# Swaps in a minibinder against CheW

The target is the chemotaxis protein CheW from Clostridiaceae.

Target sequence: MNANVENNKQYVIFKLEDEFYGVPITFVETIEKVTEITRVPNSPHYVKGVINLRGEVVPVIDLRRRFQFQDKELTEESRIIVLALEDINVGFLVEGSSEVLTIEPDDIDKTTNFVNSFDDDYISGIGKVKDRMIIIVNIYKILGIEAN

Starting binder sequence: GKKELKKEIKELIVKLYDYNKEPEEEDDEEELEFQKKNPDLVEEGWDLIWDSFEVLLKGDEEEMEKMIKKMEKVEKKFKEAINQ

Here is the predicted structure of the unmutated complex.
């Protein structure tokens, strides 16, 4: 059993609006506590701002706004999930993230009813682990770019 | 090529960010005063930082070269304004 097979089944779990979401762990560079996010004027409303992460300026997407939820105050549980995409890092601001789960491919329904909705472009599937539903996000759609 | 252009854009982002960020130390009072006196330039710097992320994500080499020229021009404006 090799690490690549196990990593392909692992997801970083995060919380938004009382639901659990997942991103493939292979995209995740690090998870940071929210300290200081510098606002960037004239950015799309779903962009929270930028952070300086060890000398690199990283844009931070406010996932609540991207998914059209109401604004909510940051808490001590808020996190920035930093994703590595080829030559650039991008952060997702989420309400919490403390878990990594393995989700078997057979337990992911990629023909989700969310795809029937015009606003469901950000969802790539629904994973079920034990008695939990995990909404698997499409990172490229959230960023508005195309997958290679 | 494209990787070299992306590296240059990232370096310029850091330079513009350093001009626009809130000063970290008390002896940076001069930088705070500069930012208060030059609000349009600070806004221009932030606009370019955001536009440059879109170029990094979606842009071709021509767009990257144009962005670099714009960023260097604004960097020069910051340098000139500081020396007044």
């Amino acid at each position: 059993m090799n690490a690549n097979v196990e990593n392909n089944k692992q997801y970083v779990i995060f919380k938004l609006e009382d639901e659990f979401y997942g991103v493939p762990i292979t995209f995740v560079e690090t998870i940071e506590k929210v300290t200081e996010i510098t606002r960037v004027p004239n950015s799309p409303h779903y962009v929270k701002g930028v952070i300086n992460l060890r000398g690199e300026v990283v844009p931070v997407i406010d996932l609540r706004r991207r998914f059209q939820f109401q604004d909510k105050e940051l808490t001590e549980e808020s996190r920035i999930i930093v994703l590595a995409l080829e030559d650039i890092n991008v952060g997702f601001l989420v309400e919490g993230s403390s878990e990594v789960l393995t989700i078997e491919p057979d337990d992911i329904d990629k023909t989700t009813n969310f795809v029937n909705s015009f606003d469901d472009d950000y969802i790539s599937g629904i994973g079920k682990v034990k008695d939990r539903m995990i909404i698997i996000v499409n990172i490229y759609k959230i960023l508005g770019i195309e997958a290679n | 090529g494209k990787k070299e252009l992306k590296k240059e854009i990232k370096e310029l982002i850091v330079k513009l960010y350093d001009y626009n960020k809130e000063p970290e130390e008390e002896d940076d009072e001069e930088e705070l005063e500069f930012q208060k006196k030059n609000p349009d330039l600070v806004e221009e710097g932030w606009d370019l930082i955001w536009d440059s992320f879109e170029v990094l994500l979606k842009g071709d080499e021509e767009e990257m070269e144009k962005m670099i020229k714009k960023m260097e021009k604004v960097e020069k404006k910051f340098k000139e304004a500081i020396n007044q």

All structures and binding effects here are predicted by computation, and none is measured in a laboratory.

## Trial 1: Y17→V

Is predicted binding weaker or stronger with Y17→V? Weaker. In the starting design, our incumbent, Y17 on helix 1 rests against target V50, N52 and V57. With valine, the binder has no reliable placement. A short, branched side chain probably cannot span the strand surface that the ring covers.

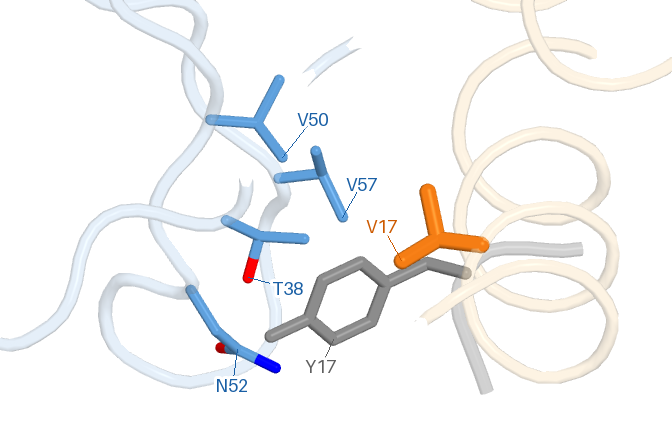
Y17→V, with the old side chain in gray, the new one in orange and target T38, V50, N52 and V57 in blue. Each close-up shows one of several predicted models, with close polar atoms joined by dashes; the description keeps to bonds found in a majority of the models.

## Trial 2: F53→M/L57→S

Does binding get worse or better with F53→M/L57→S? Much worse, the prediction says. On binder helix 3, F53 meets target V50, V57, P59 and I88, while L57 meets target I88 and I145. The variant's position is uncertain. Losing a ring and adding a polar serine could each hurt on this hydrophobic surface, and the trial cannot separate them.

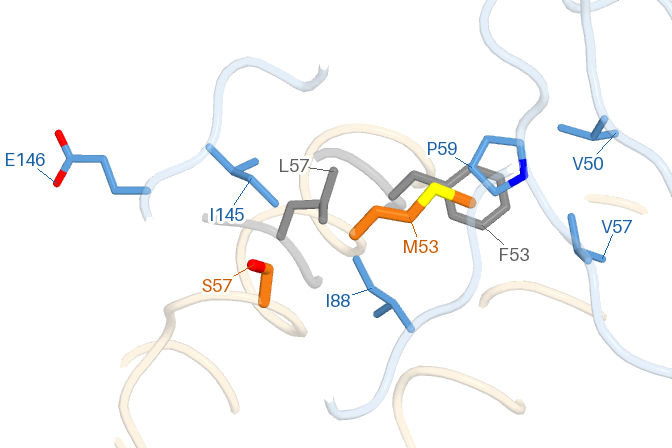
F53→M/L57→S beside target V50, V57, P59, I88 and I145.

## Trial 3: F53→L

Is F53→L expected to be affinity-enhancing, affinity-reducing or neutral? Strongly affinity-reducing. Leucine keeps the position hydrophobic, yet no dependable complex emerges. The target patch of V50, V57, P59 and I88 seems to need the breadth of phenylalanine's flat ring.

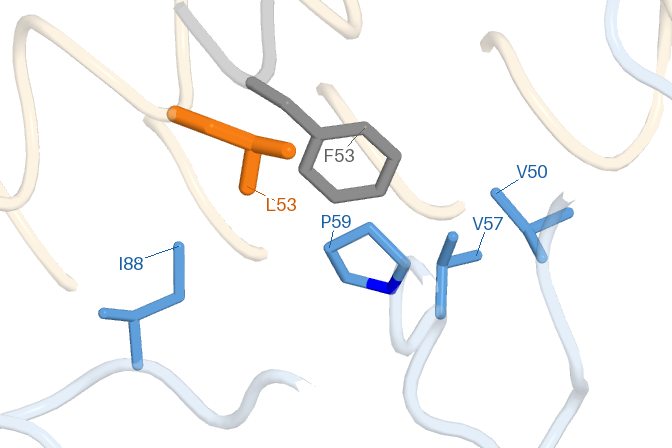
F53→L with target V50, V57, P59 and I88.

## Trial 4: W50→Y/K76→E

Could W50→Y/K76→E weaken the interaction? Yes, it is predicted to. W50, on binder helix 3, touches target V40, S43, P44 and V47, of which tyrosine keeps V40 and S43. Binder position 76, on helix 4, makes no lasting target contact with either charge. The ring swap is the likelier cause because it lies at the interface, but it is not isolated, and the lost contacts need not be the reason.

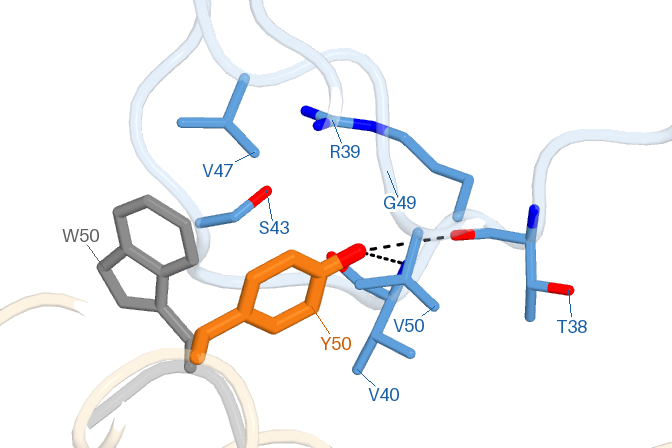
W50→Y near target V40, S43 and V47.

## Trial 5: Y17→L

Weaker or stronger: the binder with Y17→L? Far weaker, as modelled, and without a trustworthy bound arrangement. Leucine is larger than valine but is no better a replacement for tyrosine against target V50, N52 and V57. This partly polar site may prefer a flat ring with a polar tip.

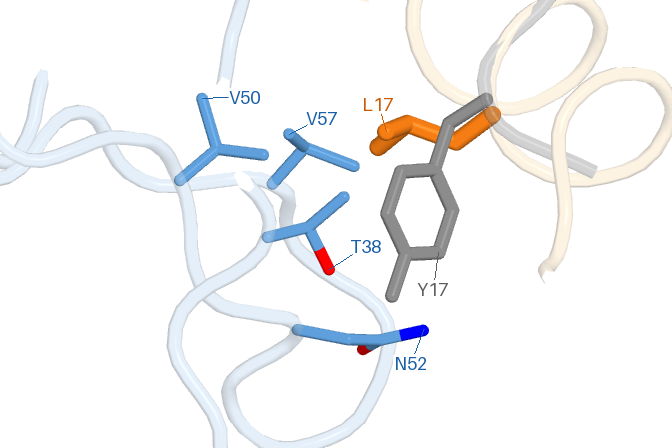
Y17→L, laid onto the earlier design's pose, with target T38, V50, N52 and V57.

## Trial 6: F53→V

Does F53→V make binding worse or better? Much worse, by prediction. The binder can no longer be placed with confidence. Valine presumably falls short of the nonpolar target surface that F53 spans, from V50 to I88, which fits the result with leucine.

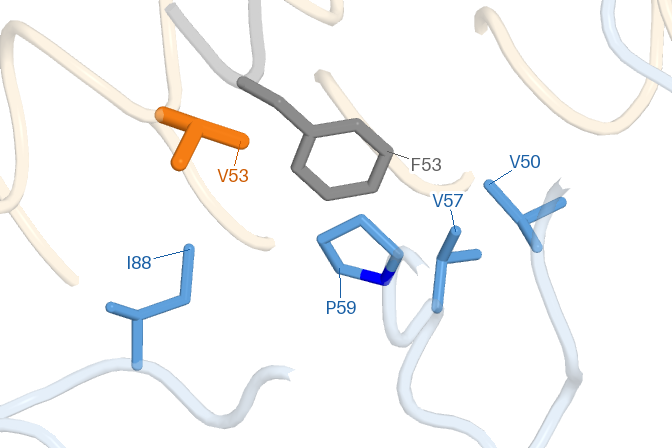
F53→V facing target V50, V57, P59 and I88.

## Trial 7: Y17→S/W46→Y

How would you classify Y17→S/W46→Y: enhancing, reducing or neutral? It sharply reduces predicted affinity and leaves the binding geometry unresolved. Serine removes the ring that lies on target V50, N52 and V57. Tyrosine shrinks the one on binder helix 3 that covers target T38, V40 and P41. Either loss could contribute.

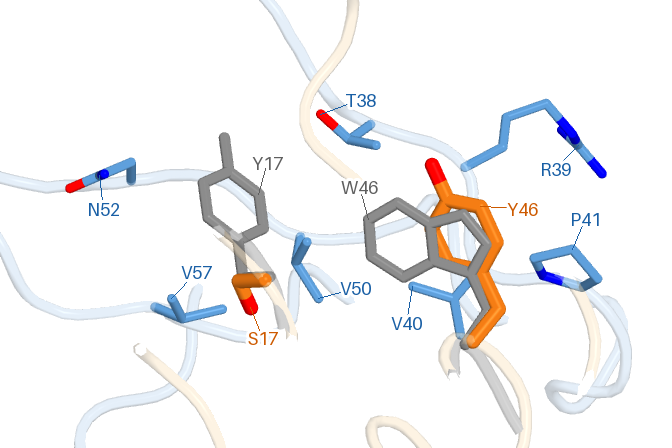
Y17→S/W46→Y, laid onto the earlier design's pose, with target T38, V40, P41, V50, N52 and V57.

## Trial 8: K6→S/Y17→N

Might K6→S/Y17→N weaken the interaction? Yes, computed binding drops. On binder helix 1, K6 forms a salt bridge with target D87, and serine keeps contact through a hydrogen bond instead. Binder N17 still reaches target V57 but gives up V50 and N52. That fits the other swaps at 17, though the missing charge pair may also matter.

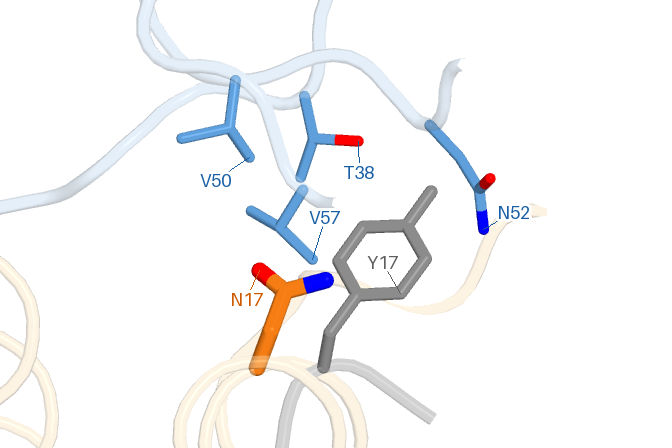
Y17→N with target T38, V50, N52 and V57.

## Trial 9: W50→L

Is binding weaker or stronger with W50→L? Far stronger in the prediction, and this variant becomes the incumbent. Leucine stays against target V40 and S43 while releasing P44 and V47. Elsewhere, binder K58 gains a hydrogen bond to the backbone of target G144.

Tyrosine touches the same residues in trial 4, so those contacts do not explain the gain. Perhaps a compact aliphatic side chain lets helix 3 settle against the target better than a rigid ring does.

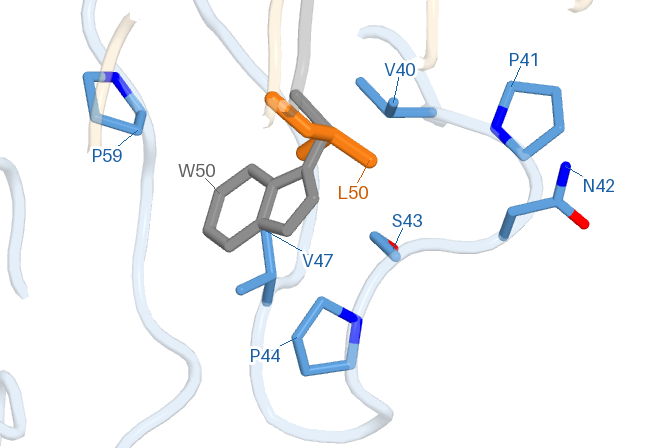
W50→L beside target V40, S43, P44 and V47.

## Trial 10: K6→I/V14→L

Does binding get worse or better with K6→I/V14→L? Better, as computed, so both helix 1 swaps join W50→L in the incumbent. Going into this trial, binder K6 only grazes target E86 and I88, whereas isoleucine lies against target D87. Binder V14 brushes target G55 and V57, and leucine extends that light contact to N52.

Binder K10 also gains a salt bridge with target E56, while binder K58 loses its contacts with target G144 and I145. Helix 1 may sit more snugly, but neither swap can take the credit alone.

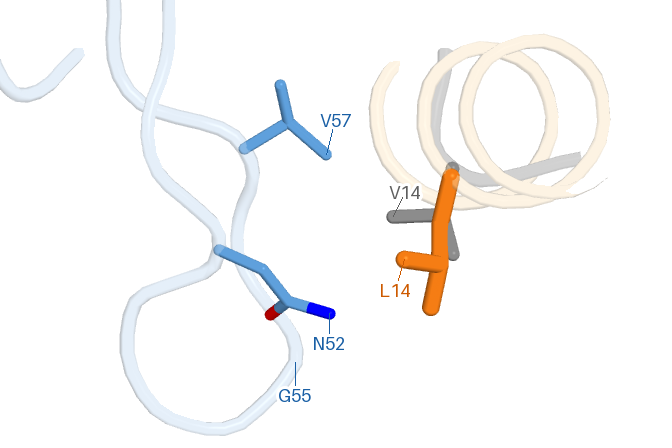
V14→L near target N52, G55 and V57.

## Trial 11: E24→K/E43→L

Is E24→K/E43→L affinity-enhancing, affinity-reducing or neutral? Neutral, by prediction, so it is not kept. Binder loop residue E24 has no stable partner on the target, whereas lysine forms a salt bridge with target E36. On helix 3, binder position 43 trades a hydrogen bond to target N42 for contact with P41. Binder F53 loses touch with target V57. The gains and losses may cancel, or each may be small.

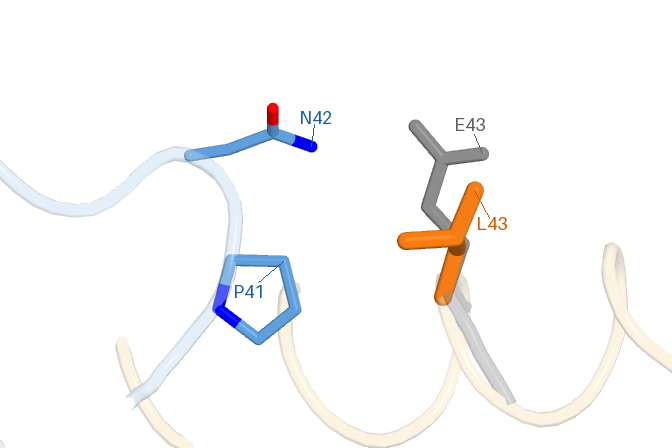
E43→L with target P41 and N42.

## Trial 12: E26→P

Could E26→P weaken the interaction? Unlikely; it is expected to stay similar, and the incumbent remains. Neither residue in this binder loop holds a contact with the target, and the loop apparently tolerates proline's rigidity. Binder F53 again slips off target V57 without evident cost.

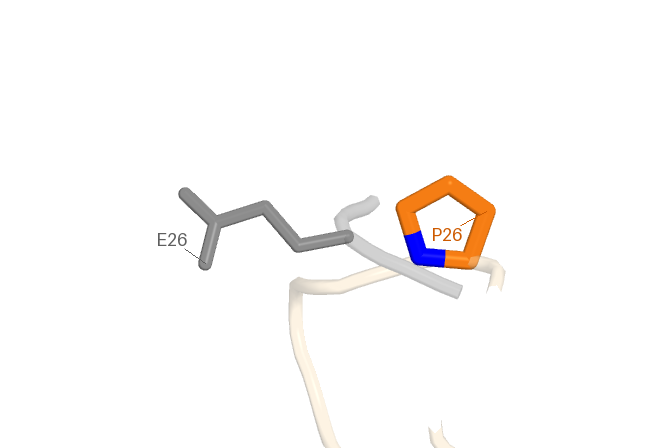
E26→P, with the old binder laid onto the new pose and no target residue near enough to draw.

## Trial 13: L50→F

Weaker or stronger: the binder with L50→F? Weaker, as modelled. Leucine contacts target V40 and S43, while phenylalanine shifts to S43 and P44. Together with the tryptophan and tyrosine results, this suggests that rings fit less comfortably than leucine beside this target loop.

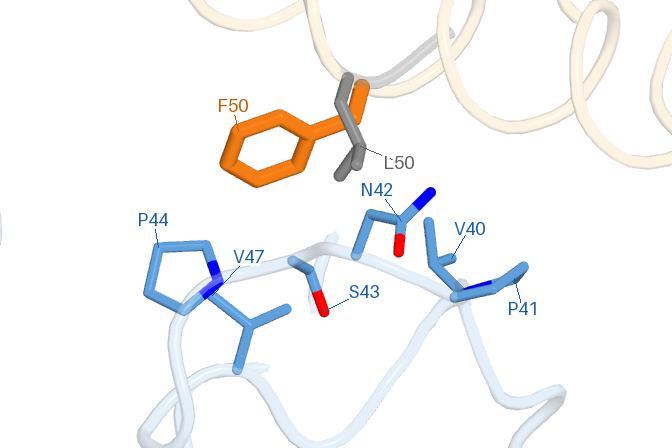
L50→F beside target V40, S43 and P44.

## Trial 14: W46→Y

Does W46→Y by itself make binding worse or better? Predicted binding is much worse. Tyrosine keeps target V40 and P41 but no longer reaches T38. Tryptophan's fused rings probably supply the width needed to cover both the strand and the proline that follows it.

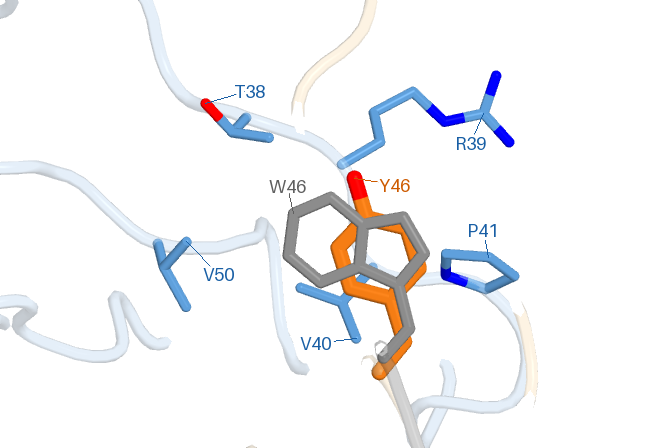
W46→Y against target T38, V40 and P41.

## Trial 15: K10→Y/W46→L

Would you call K10→Y/W46→L enhancing, reducing or neutral? It greatly reduces computed affinity, and no convincing bound structure results. Tyrosine lacks the charge that pairs binder K10 with target E56, and it may also forfeit lysine's hydrogen bond to the backbone of target D87. Leucine offers target T38, V40 and P41 much less surface than tryptophan. Each swap's share is unknown.

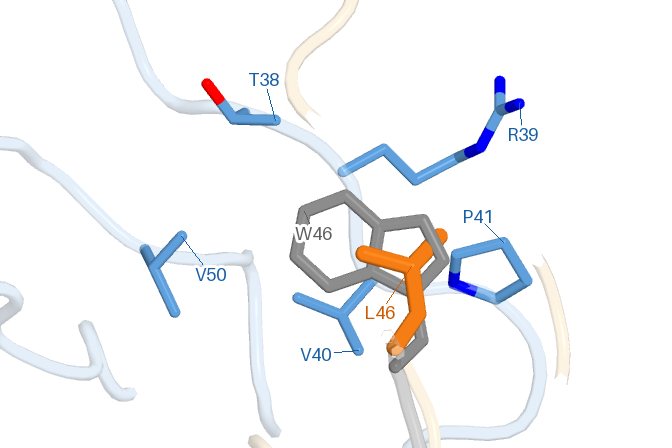
W46→L with target T38, V40 and P41.

## Trial 16: D60→T

Might D60→T weaken the interaction? Probably not; modelled binding stays about level, and the swap is dropped. This binder loop position has no persistent target contact before or after. Binder K10 and K58 gain packing against target E56 and I145 respectively, apparently too little to matter.

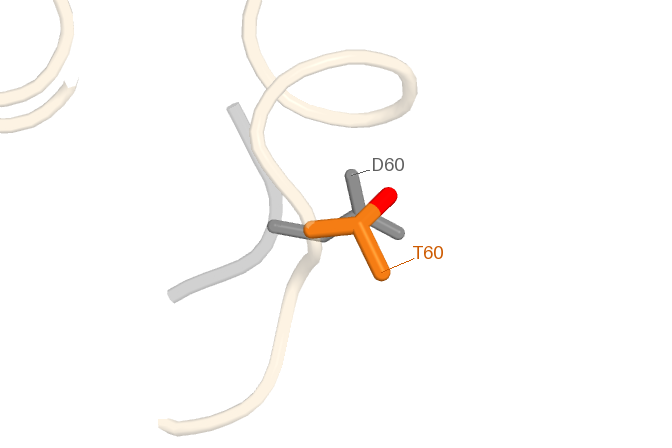
D60→T, with no target residue close enough to draw.

## Trial 17: E43→L

Is binding weaker or stronger with E43→L alone? Neither, according to the prediction, so the incumbent stays. Glutamate's hydrogen bond to target N42 gives way to nonpolar contact with target P41, which looks like an even trade.

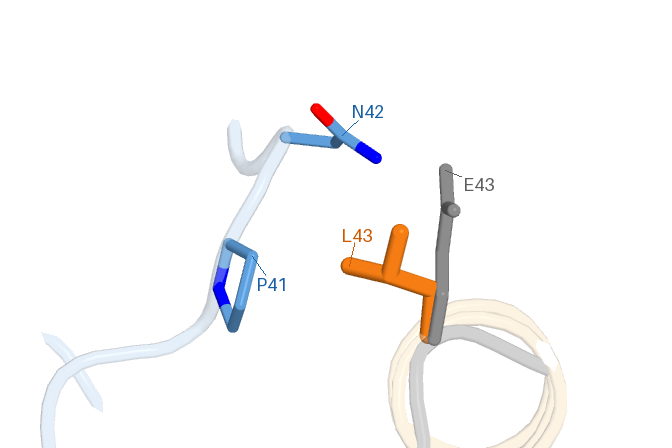
E43→L next to target P41 and N42.

## Trial 18: E43→K

Does binding get worse or better with E43→K? Neither is predicted, and the incumbent is unchanged. Lysine loses the hydrogen bond and only skims target N42. Since even a charge reversal is tolerated, that bond probably contributes little.

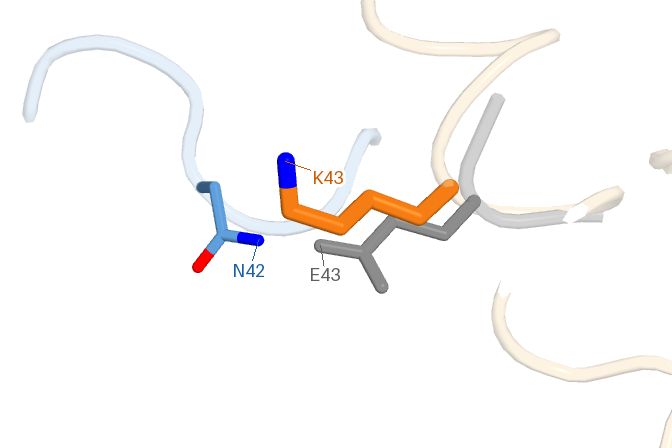
E43→K near target N42.

## The design with K6→I/V14→L/W50→L

The best design overall comes from trial 10. It carries K6→I/V14→L/W50→L, has a confidently modelled interface and is predicted to bind far better than the start.

Final binder sequence: GKKELIKEIKELILKLYDYNKEPEEEDDEEELEFQKKNPDLVEEGWDLILDSFEVLLKGDEEEMEKMIKKMEKVEKKFKEAINQ

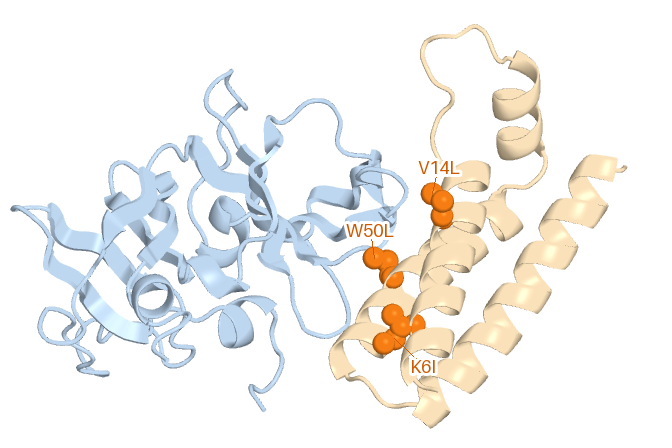
The whole final complex, with the target in pale blue, the binder in pale orange and the K6→I/V14→L/W50→L side chains as orange spheres.

Against CheW, the predictions favor a binder with aromatic anchors: Y17 over target T38, V50, N52 and V57; W46 across target T38, V40 and P41; and F53 on target V50, V57, P59 and I88. Binder I13, L56 and L57 extend this hydrophobic face. At binder position 50 they favor leucine over the rings tried.

Along helix 1, they favor I6 and L14 as a pair, in a design where binder K2 and K10 form salt bridges with target D87 and E56 respectively. Binder position 43 accepts acidic, basic or nonpolar side chains, and the loop swaps tried make little difference. The changes to avoid are shrinking the anchors at 17, 46 and 53, even to other hydrophobic residues, and putting a ring back at 50.